# Mutating a minibinder against a YhbY family RNA-binding protein

The target is a YhbY family RNA-binding protein from Erysipelotrichia.

Target sequence: MLTPQQKKTLKSLASTSKLRYQIGKNDLTPSLILMLDKALVAHELIKIDVMKGCSLPIMEIALDIANDLNAELVHVIGRVIVLYRKNKNNPKIKI

Starting binder: SEDEERVAAARREMVEEMEAALRAGFPADDEFFTPALIEQFNVPLRMDDGSPASEEDLEEFRALVREFARELLREVLEARRRQ

Co-folded model of the target and the binder:
């Protein structure tokens, strides 16, 4: 569970990171889940851009993705979802 | 927990798909599975301003996919040896 200060720090770091993973209107496929899992292992903090084809409310999508990946939901801005998951074996971000 | 089960279930499903491909006669090698997995991981990358991701970011992504493809293939081949 992230503290409010930890979320604030992660929001600041995400604002300086310019890269987004784009996902389309389809549900999370096994391959997409696995790729996002690997991205979290490599980077701990990622941004996901949900493309316009998806009809579900963005917060519902964000919570589903965070749960599927065992990740903390840091922030939602428009259609961009910010996720964090600590890599206990090789931590990258100090918070 | 149930959340960790989703990633594990997705991994099992991918391994089963690779096993099925091997039974159907597709080659058990990196030149086959890496391009096929890159195609399955069709996850576009872009910058916040909408511009294309840099070549460095794209190559890092491709390296992640290559590493993952080899990991999966090793797991599938190990499972076949136990049979």
């Amino acid at each position: 569970m992230l503290t409010p200060q930890q979320k604030k720090t992660l929001k600041s770091l995400a604002s300086t990171s310019k890269l987004r993973y784009q996902i389309g209107k389809n549900d999370l496929t096994p391959s997409l889940i696995l790729m996002l899992d690997k991205a979290l292992v490599a980077h701990e903090l990622i941004k996901i851009d949900v493309m316009k084809g998806c009809s579900l409310p963005i917060m519902e999508i964000a919570l589903d993705i965070a749960n599927d990946l065992n990740a903390e939901l840091v922030h939602v801005i428009g259609r961009v979802i910010v996720l964090y998951r600590k890599n206990k074996n090789n931590p990258k971000i100090k918070i | 927990s149930e959340d960790e089960e989703r990633v594990a279930a997705a991994r099992r499903e991918m391994v089963e798909e690779m096993e099925a491909a091997l039974r159907a006669g597709f080659p058990a090698d990196d030149e086959f599975f890496t391009p096929a997995l890159i195609e399955q991981f069709n996850v576009p990358l872009r910058m916040d301003d909408g511009s294309p991701a840099s070549e460095e970011d794209l190559e890092e992504f491709r390296a992640l996919v290559r590493e993952f493809a080899r990991e999966l293939l090793r797991e599938v081949l190990e499972a076949r040896r136990r049979q």

All structures and binding outcomes here are computed, not measured.

## A10Y and E60K

What do A10Y in the binder's first helix and E60K in its third do?

Predicted binding is much weaker, with no reliable pose, so the starting binder remains the template, the best design so far. A10 sits against target P30 and L34, where tyrosine may not fit. E60 only grazes target H43.

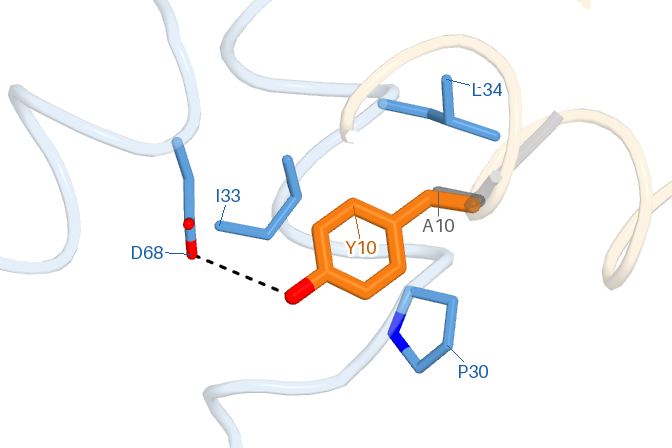
A10Y beside target P30, I33 and L34, with the old side chain gray, the new one orange and target residues blue. Each close-up shows one of several predicted models, with close polar atoms joined by dashes; the text goes by what most predictions agree on, which may be fewer bonds.

## A10Y, M14W and Q40H

What if A10Y comes with M14W and, in helix 2, Q40H?

Again predicted binding is far weaker, and the pose uncertain. Binder Q40 only brushes target S31, but A10 and M14 both rest on target L34, so two large rings could crowd that surface.

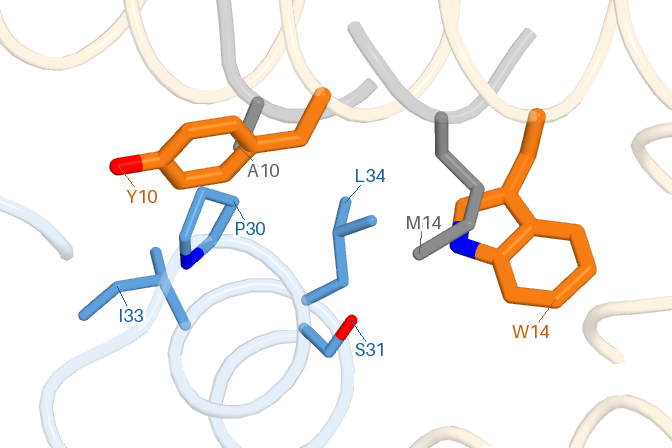
A10Y and M14W near target P30, S31 and L34.

## E4Q and D57N

How does the binder respond to swapping two acids for amides?

Predicted binding is stronger, and this variant becomes the template. Binder E4, in the opening loop, has no steady contact, whereas Q4 skims target D68, L69, N70 and R85. N57 in helix 3 keeps its predecessor's contact with target L19. Less repulsion from target D68 may help, though neither mutation is tested alone.

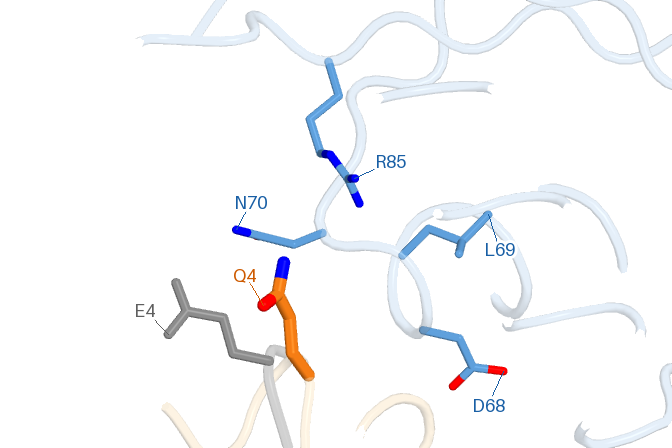
E4Q near target D68, L69, N70 and R85.

## D48E

Does one extra methylene matter in the loop after the binder's strand?

Predicted binding becomes much weaker. Like D48, E48 forms a backbone hydrogen bond with target K18 and salt bridges with target R20 and K47. Binder L64 loses target A42, but the contacts do not explain so large a change.

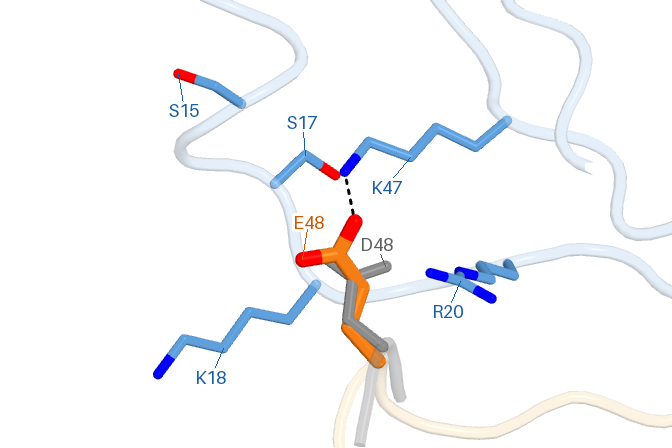
D48E beside target K18, R20 and K47.

## V65H

What does histidine do at position 65 in helix 3?

It leaves predicted binding far weaker, without a dependable pose. V65 lightly touches target M35, and a bigger, polar ring may disrupt this greasy patch or the binder's own packing.

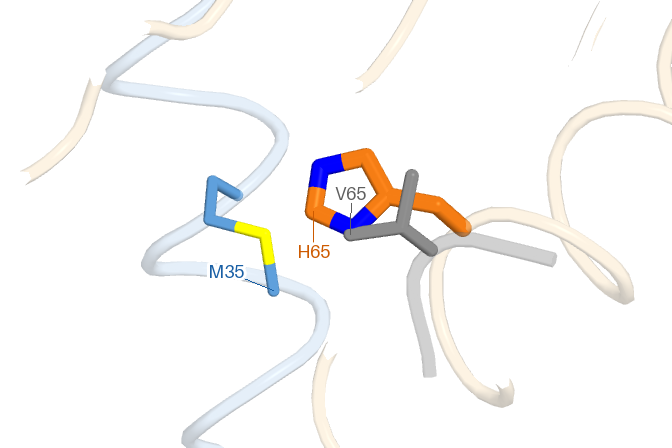
V65H beside target M35.

## R6L, L45V and L64M

How do mutations in helix 1, the strand and helix 3 combine?

The variant's predicted binding is much weaker. Binder R6 forms a salt bridge with target D68 and a hydrogen bond to the target L28 backbone. Leucine can do neither and rests on target P30. V45 and M64 keep their predecessors' partners, although their different shapes could also contribute.

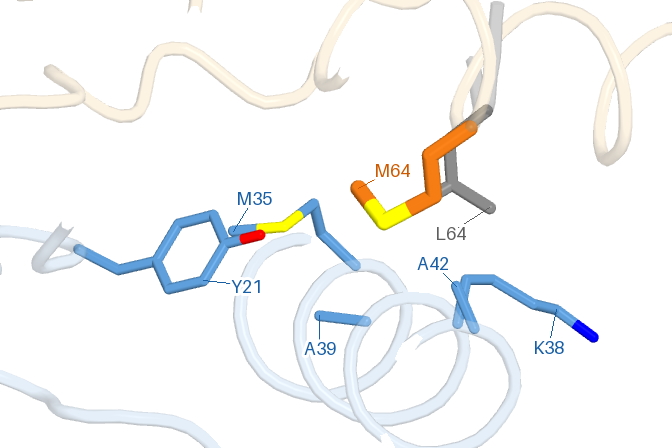
L64M among target M35, K38, A39 and A42.

## Q40E and F61A

What follows from adding an acid to helix 2 and removing a ring from helix 3?

Predicted binding turns far weaker, and no pose is trustworthy. Binder Q40 has a backbone-mediated hydrogen bond with target S31, while F61 lies against target Y21 and M35. Alanine probably leaves a hollow in that hydrophobic contact.

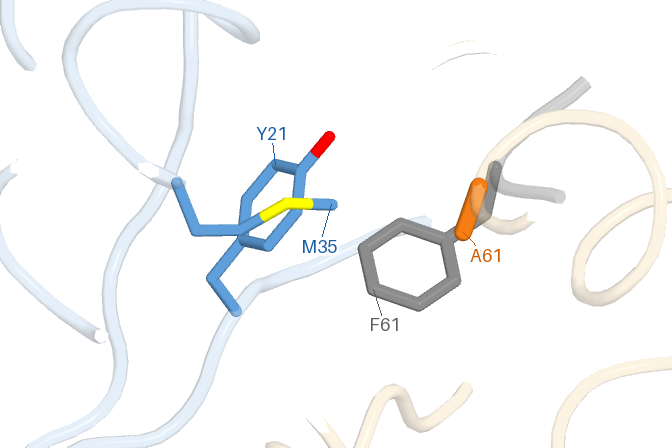
F61A beside target Y21 and M35.

## Q40L and F68E

What happens with leucine at binder position 40 and glutamate at 68?

Predicted binding is about the same, and the template stays. L40 touches target S31 without the hydrogen bond. F68 in helix 3 leans on target L34 and K38, whereas E68 meets target M35 and forms a salt bridge with K38. Charge pairing may offset the lost ring.

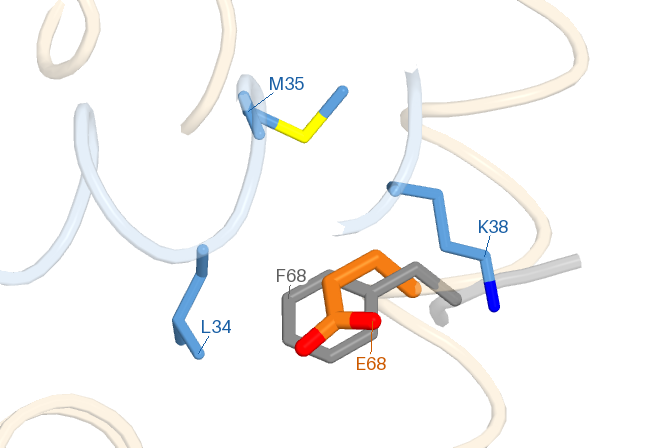
F68E near target L34, M35 and K38.

## R6E, F41L and L45I

What about a charge reversal in helix 1 with two hydrophobic swaps?

Weaker binding is predicted. E6 loses arginine's links to target L28 and D68, whose charge could repel it. In helix 2, L41 keeps target S31 but loses M35, while I45 still touches target L19 and Y21. The causes cannot be separated.

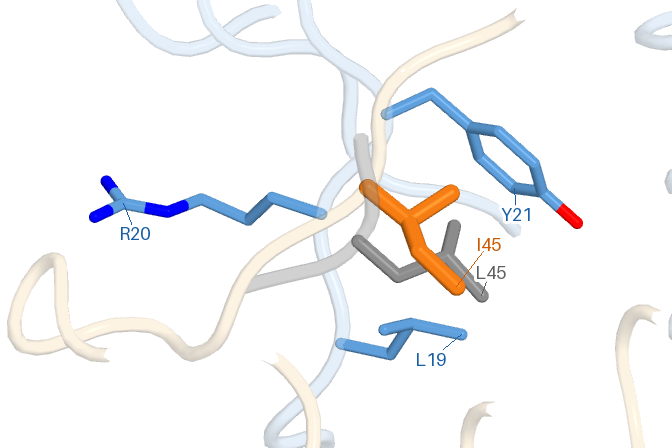
L45I beside target L19, R20 and Y21.

## Q40E

What does Q40E do alone?

Predicted binding is essentially unchanged, and the mutation is not kept. The hydrogen bond with target S31 fades to a light touch, so it seems dispensable. This points to F61A as the damaging half of the earlier pair.

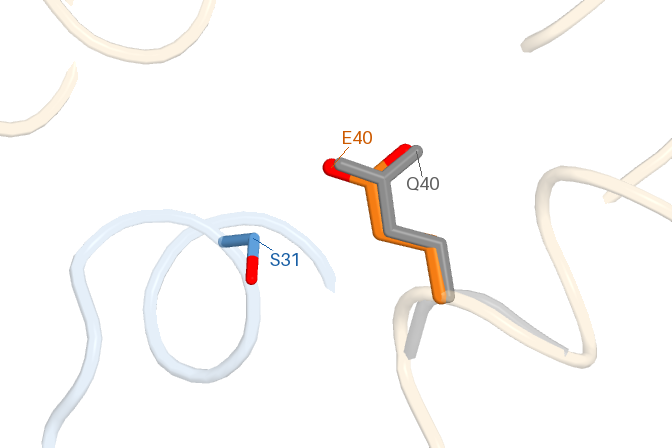
Q40E beside target S31.

## Q4L, V7Y and F41L

How do two mutations near the binder's N-terminus fare alongside F41L?

Predicted binding is much weaker, with no convincing pose. Binder V7 sits against target D37, where tyrosine may be too bulky. Q4L also puts a greasy group near target D68 and N70, and F41L alters the contact with target S31 and M35.

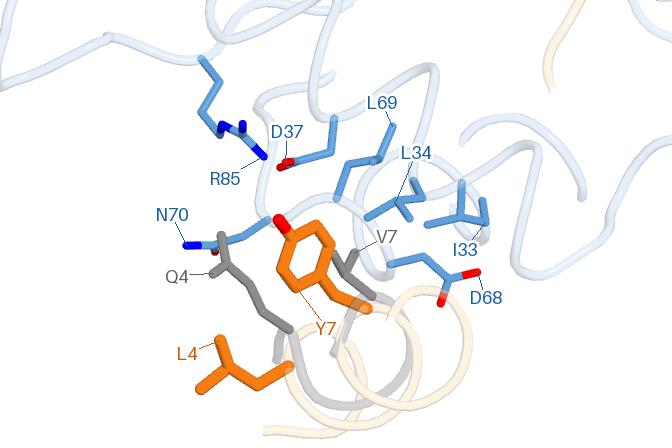
V7Y and Q4L near target D37, D68 and N70.

## L45V, R46K and F61Y

What do three conservative substitutions add up to?

They give far weaker predicted binding. All three keep their partners: V45 target L19 and Y21, K46 target R20 and Q22, and Y61 target Y21 and M35. Binder R6 and L64 lose contacts elsewhere, but the cause is unclear.

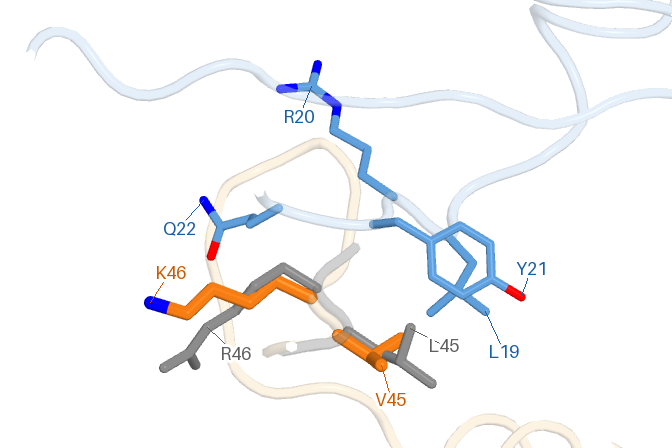
R46K and L45V along target L19, R20, Y21 and Q22.

## F41I and P44V

What is the effect of branched side chains in helix 2 and the strand?

Predicted binding ends up much weaker, and the pose unresolved. The template's F41 contacts target S31 and M35, and its P44 makes a backbone hydrogen bond with target Q22. Either replacement might disturb that arrangement.

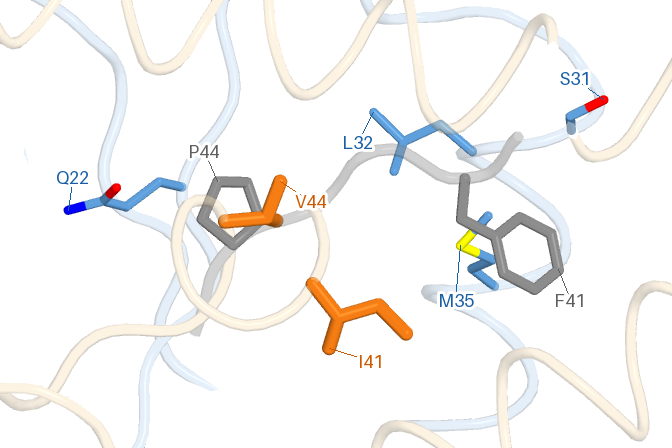
P44V and F41I near target Q22, S31 and M35.

## P44T

What if threonine alone replaces that proline?

Stronger binding is predicted, making this the template. T44 keeps the backbone bond to target Q22 without packing against it. Binder N42 gains a hydrogen bond to target D27, although R6 loses its bond to target L28. Threonine suits strands and may ease the pairing, but valine suits them too, so polarity or the absence of F41I could matter.

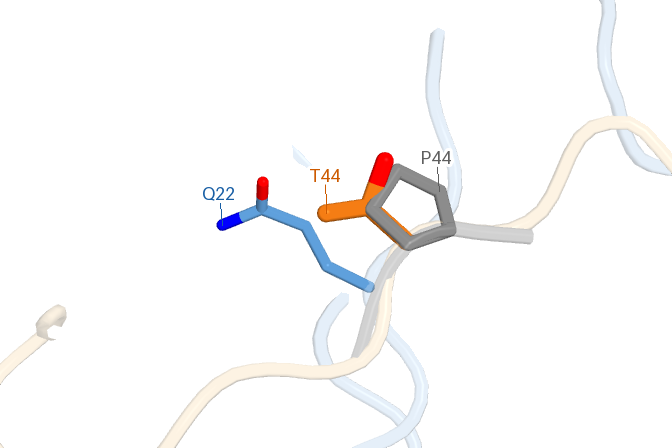
P44T beside target Q22.

## M47D

How does an acid fare on the binder's strand, next to target K18?

Predicted binding is weaker. M47 packs against that lysine, while D47 only skims target K18, L19 and R20. Opposite charge apparently cannot replace a long nonpolar contact with the lysine's stem.

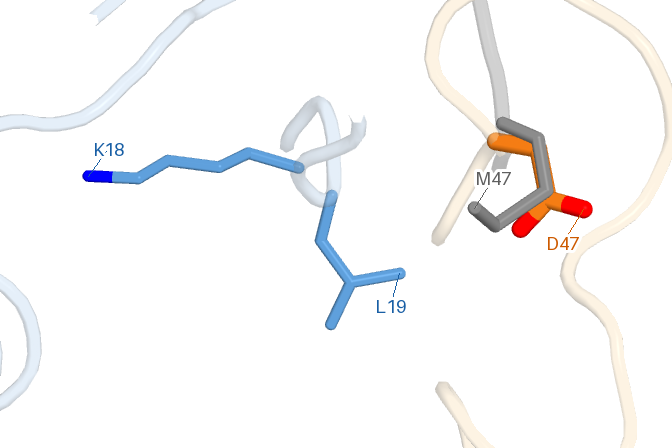
M47D beside target K18 and L19.

## R11K and L45K

What do lysines in helix 1 and the strand bring?

Much weaker binding is predicted, and no pose is reliable. Binder R11 touches target L34, and lysine preserves its charge. L45K is the likelier cause, since it puts a charge against hydrophobic target L19 and Y21.

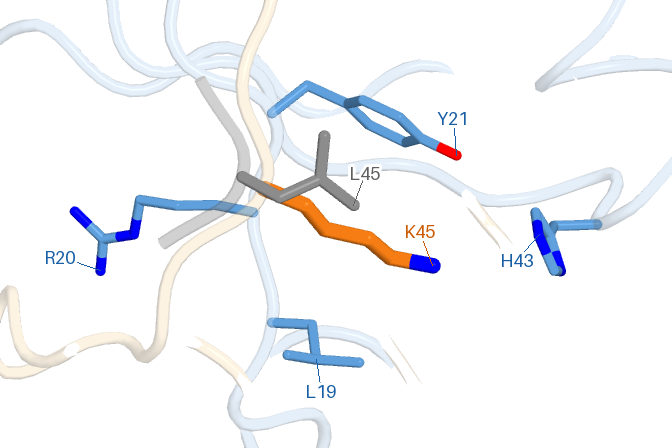
L45K near target L19, R20 and Y21.

## Q4S and F41S

What happens with serines at binder positions 4 and 41?

Predicted binding grows stronger, and both join the template. Where Q4 only brushes target N70, S4 hydrogen-bonds to the target D68 backbone. S41 keeps phenylalanine's contact with target M35 and adds a backbone-mediated bond with target S31. Binder R6 regains target L28. Small polar groups may fit closely here, though credit cannot be divided.

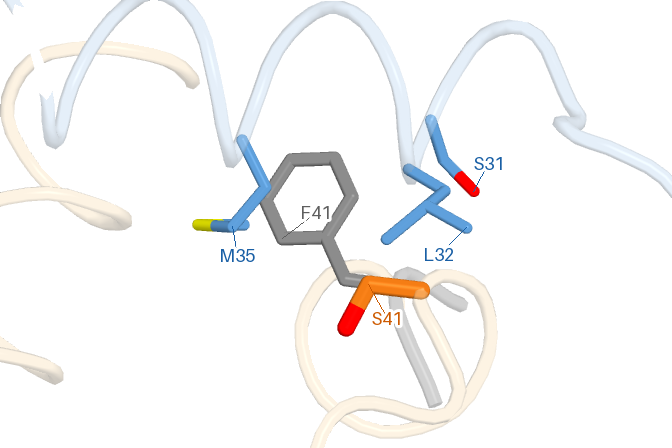
F41S beside target S31, L32 and M35.

## A10S, R11K and N42G

How do two mutations in helix 1 work with glycine in the loop before the strand?

This variant has stronger predicted binding and becomes the template. S10 keeps target P30 and L34 but loses I33. K11 gains target L34 while staying near the like charge of target K38. G42, like N42, only grazes target Q22, I23 and G24. Its flexibility may help binder V43 reach target M35, but no mutation is isolated.

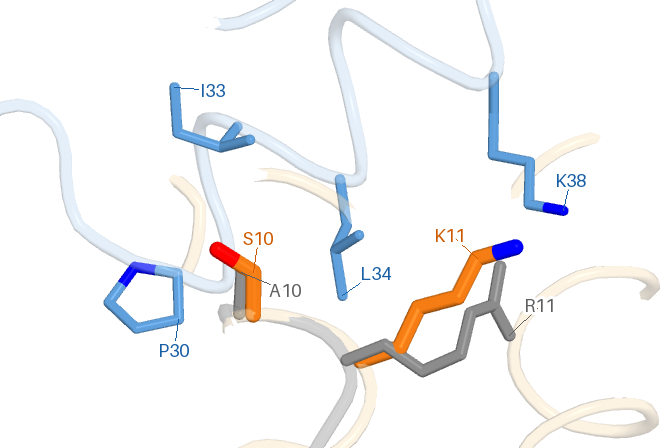
A10S and R11K near target P30, L34 and K38.

## M14D

What does aspartate do at position 14 in helix 1?

Predicted binding is far weaker. M14 covers target P30, S31 and L34, while D14 holds no steady contact, and binder S4 loses its hydrogen bond. A short, charged group seems ill suited to this largely nonpolar surface.

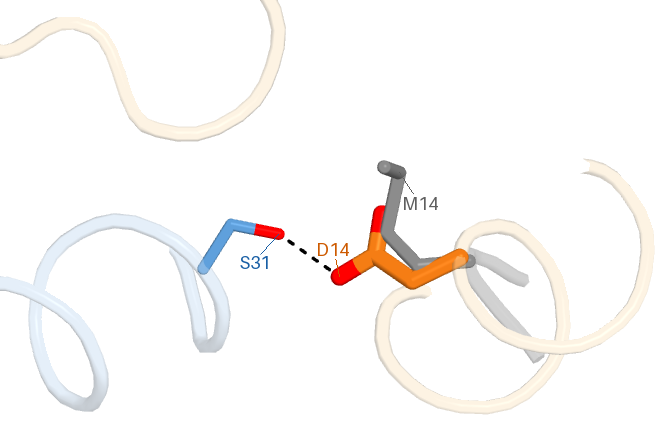
M14D near target S31, with the old binder laid onto the new pose.

## What the target wants

The best design carries E4S, A10S, R11K, F41S, N42G, P44T and D57N. Its modelled interface is confident, and its predicted binding is much stronger than the starting binder's.

Final binder: SEDSERVAASKREMVEEMEAALRAGFPADDEFFTPALIEQSGVTLRMDDGSPASEENLEEFRALVREFARELLREVLEARRRQ

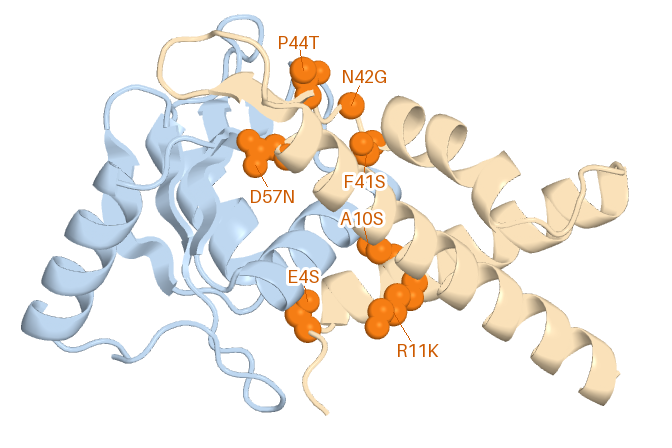
The final complex, with the target pale blue, the binder pale orange and side chains that differ from the start as orange spheres.

The predictions favor pairing binder T44, R46 and D48 with the backbone of target Q22, R20 and K18. Position 48 prefers aspartate to glutamate beside target R20 and K47. Binder M14, L45, M47, F61 and V65 supply nonpolar contacts to target L34, L19, K18, Y21 and M35, with L64 against target A42. Binder R6 and E71 offer opposite charges to target D68 and K38.

On evidence from combined mutations, small residues suit binder positions 4, 10, 41 and 42. Position 40 is tolerant, and 68 appears to accept a ring or an acid. The predictions disfavor acids at 14 and 47 and histidine at 65. Less certainly, they argue against bulky rings at 7 and 10, shrinking F61, and replacing R6 or L45.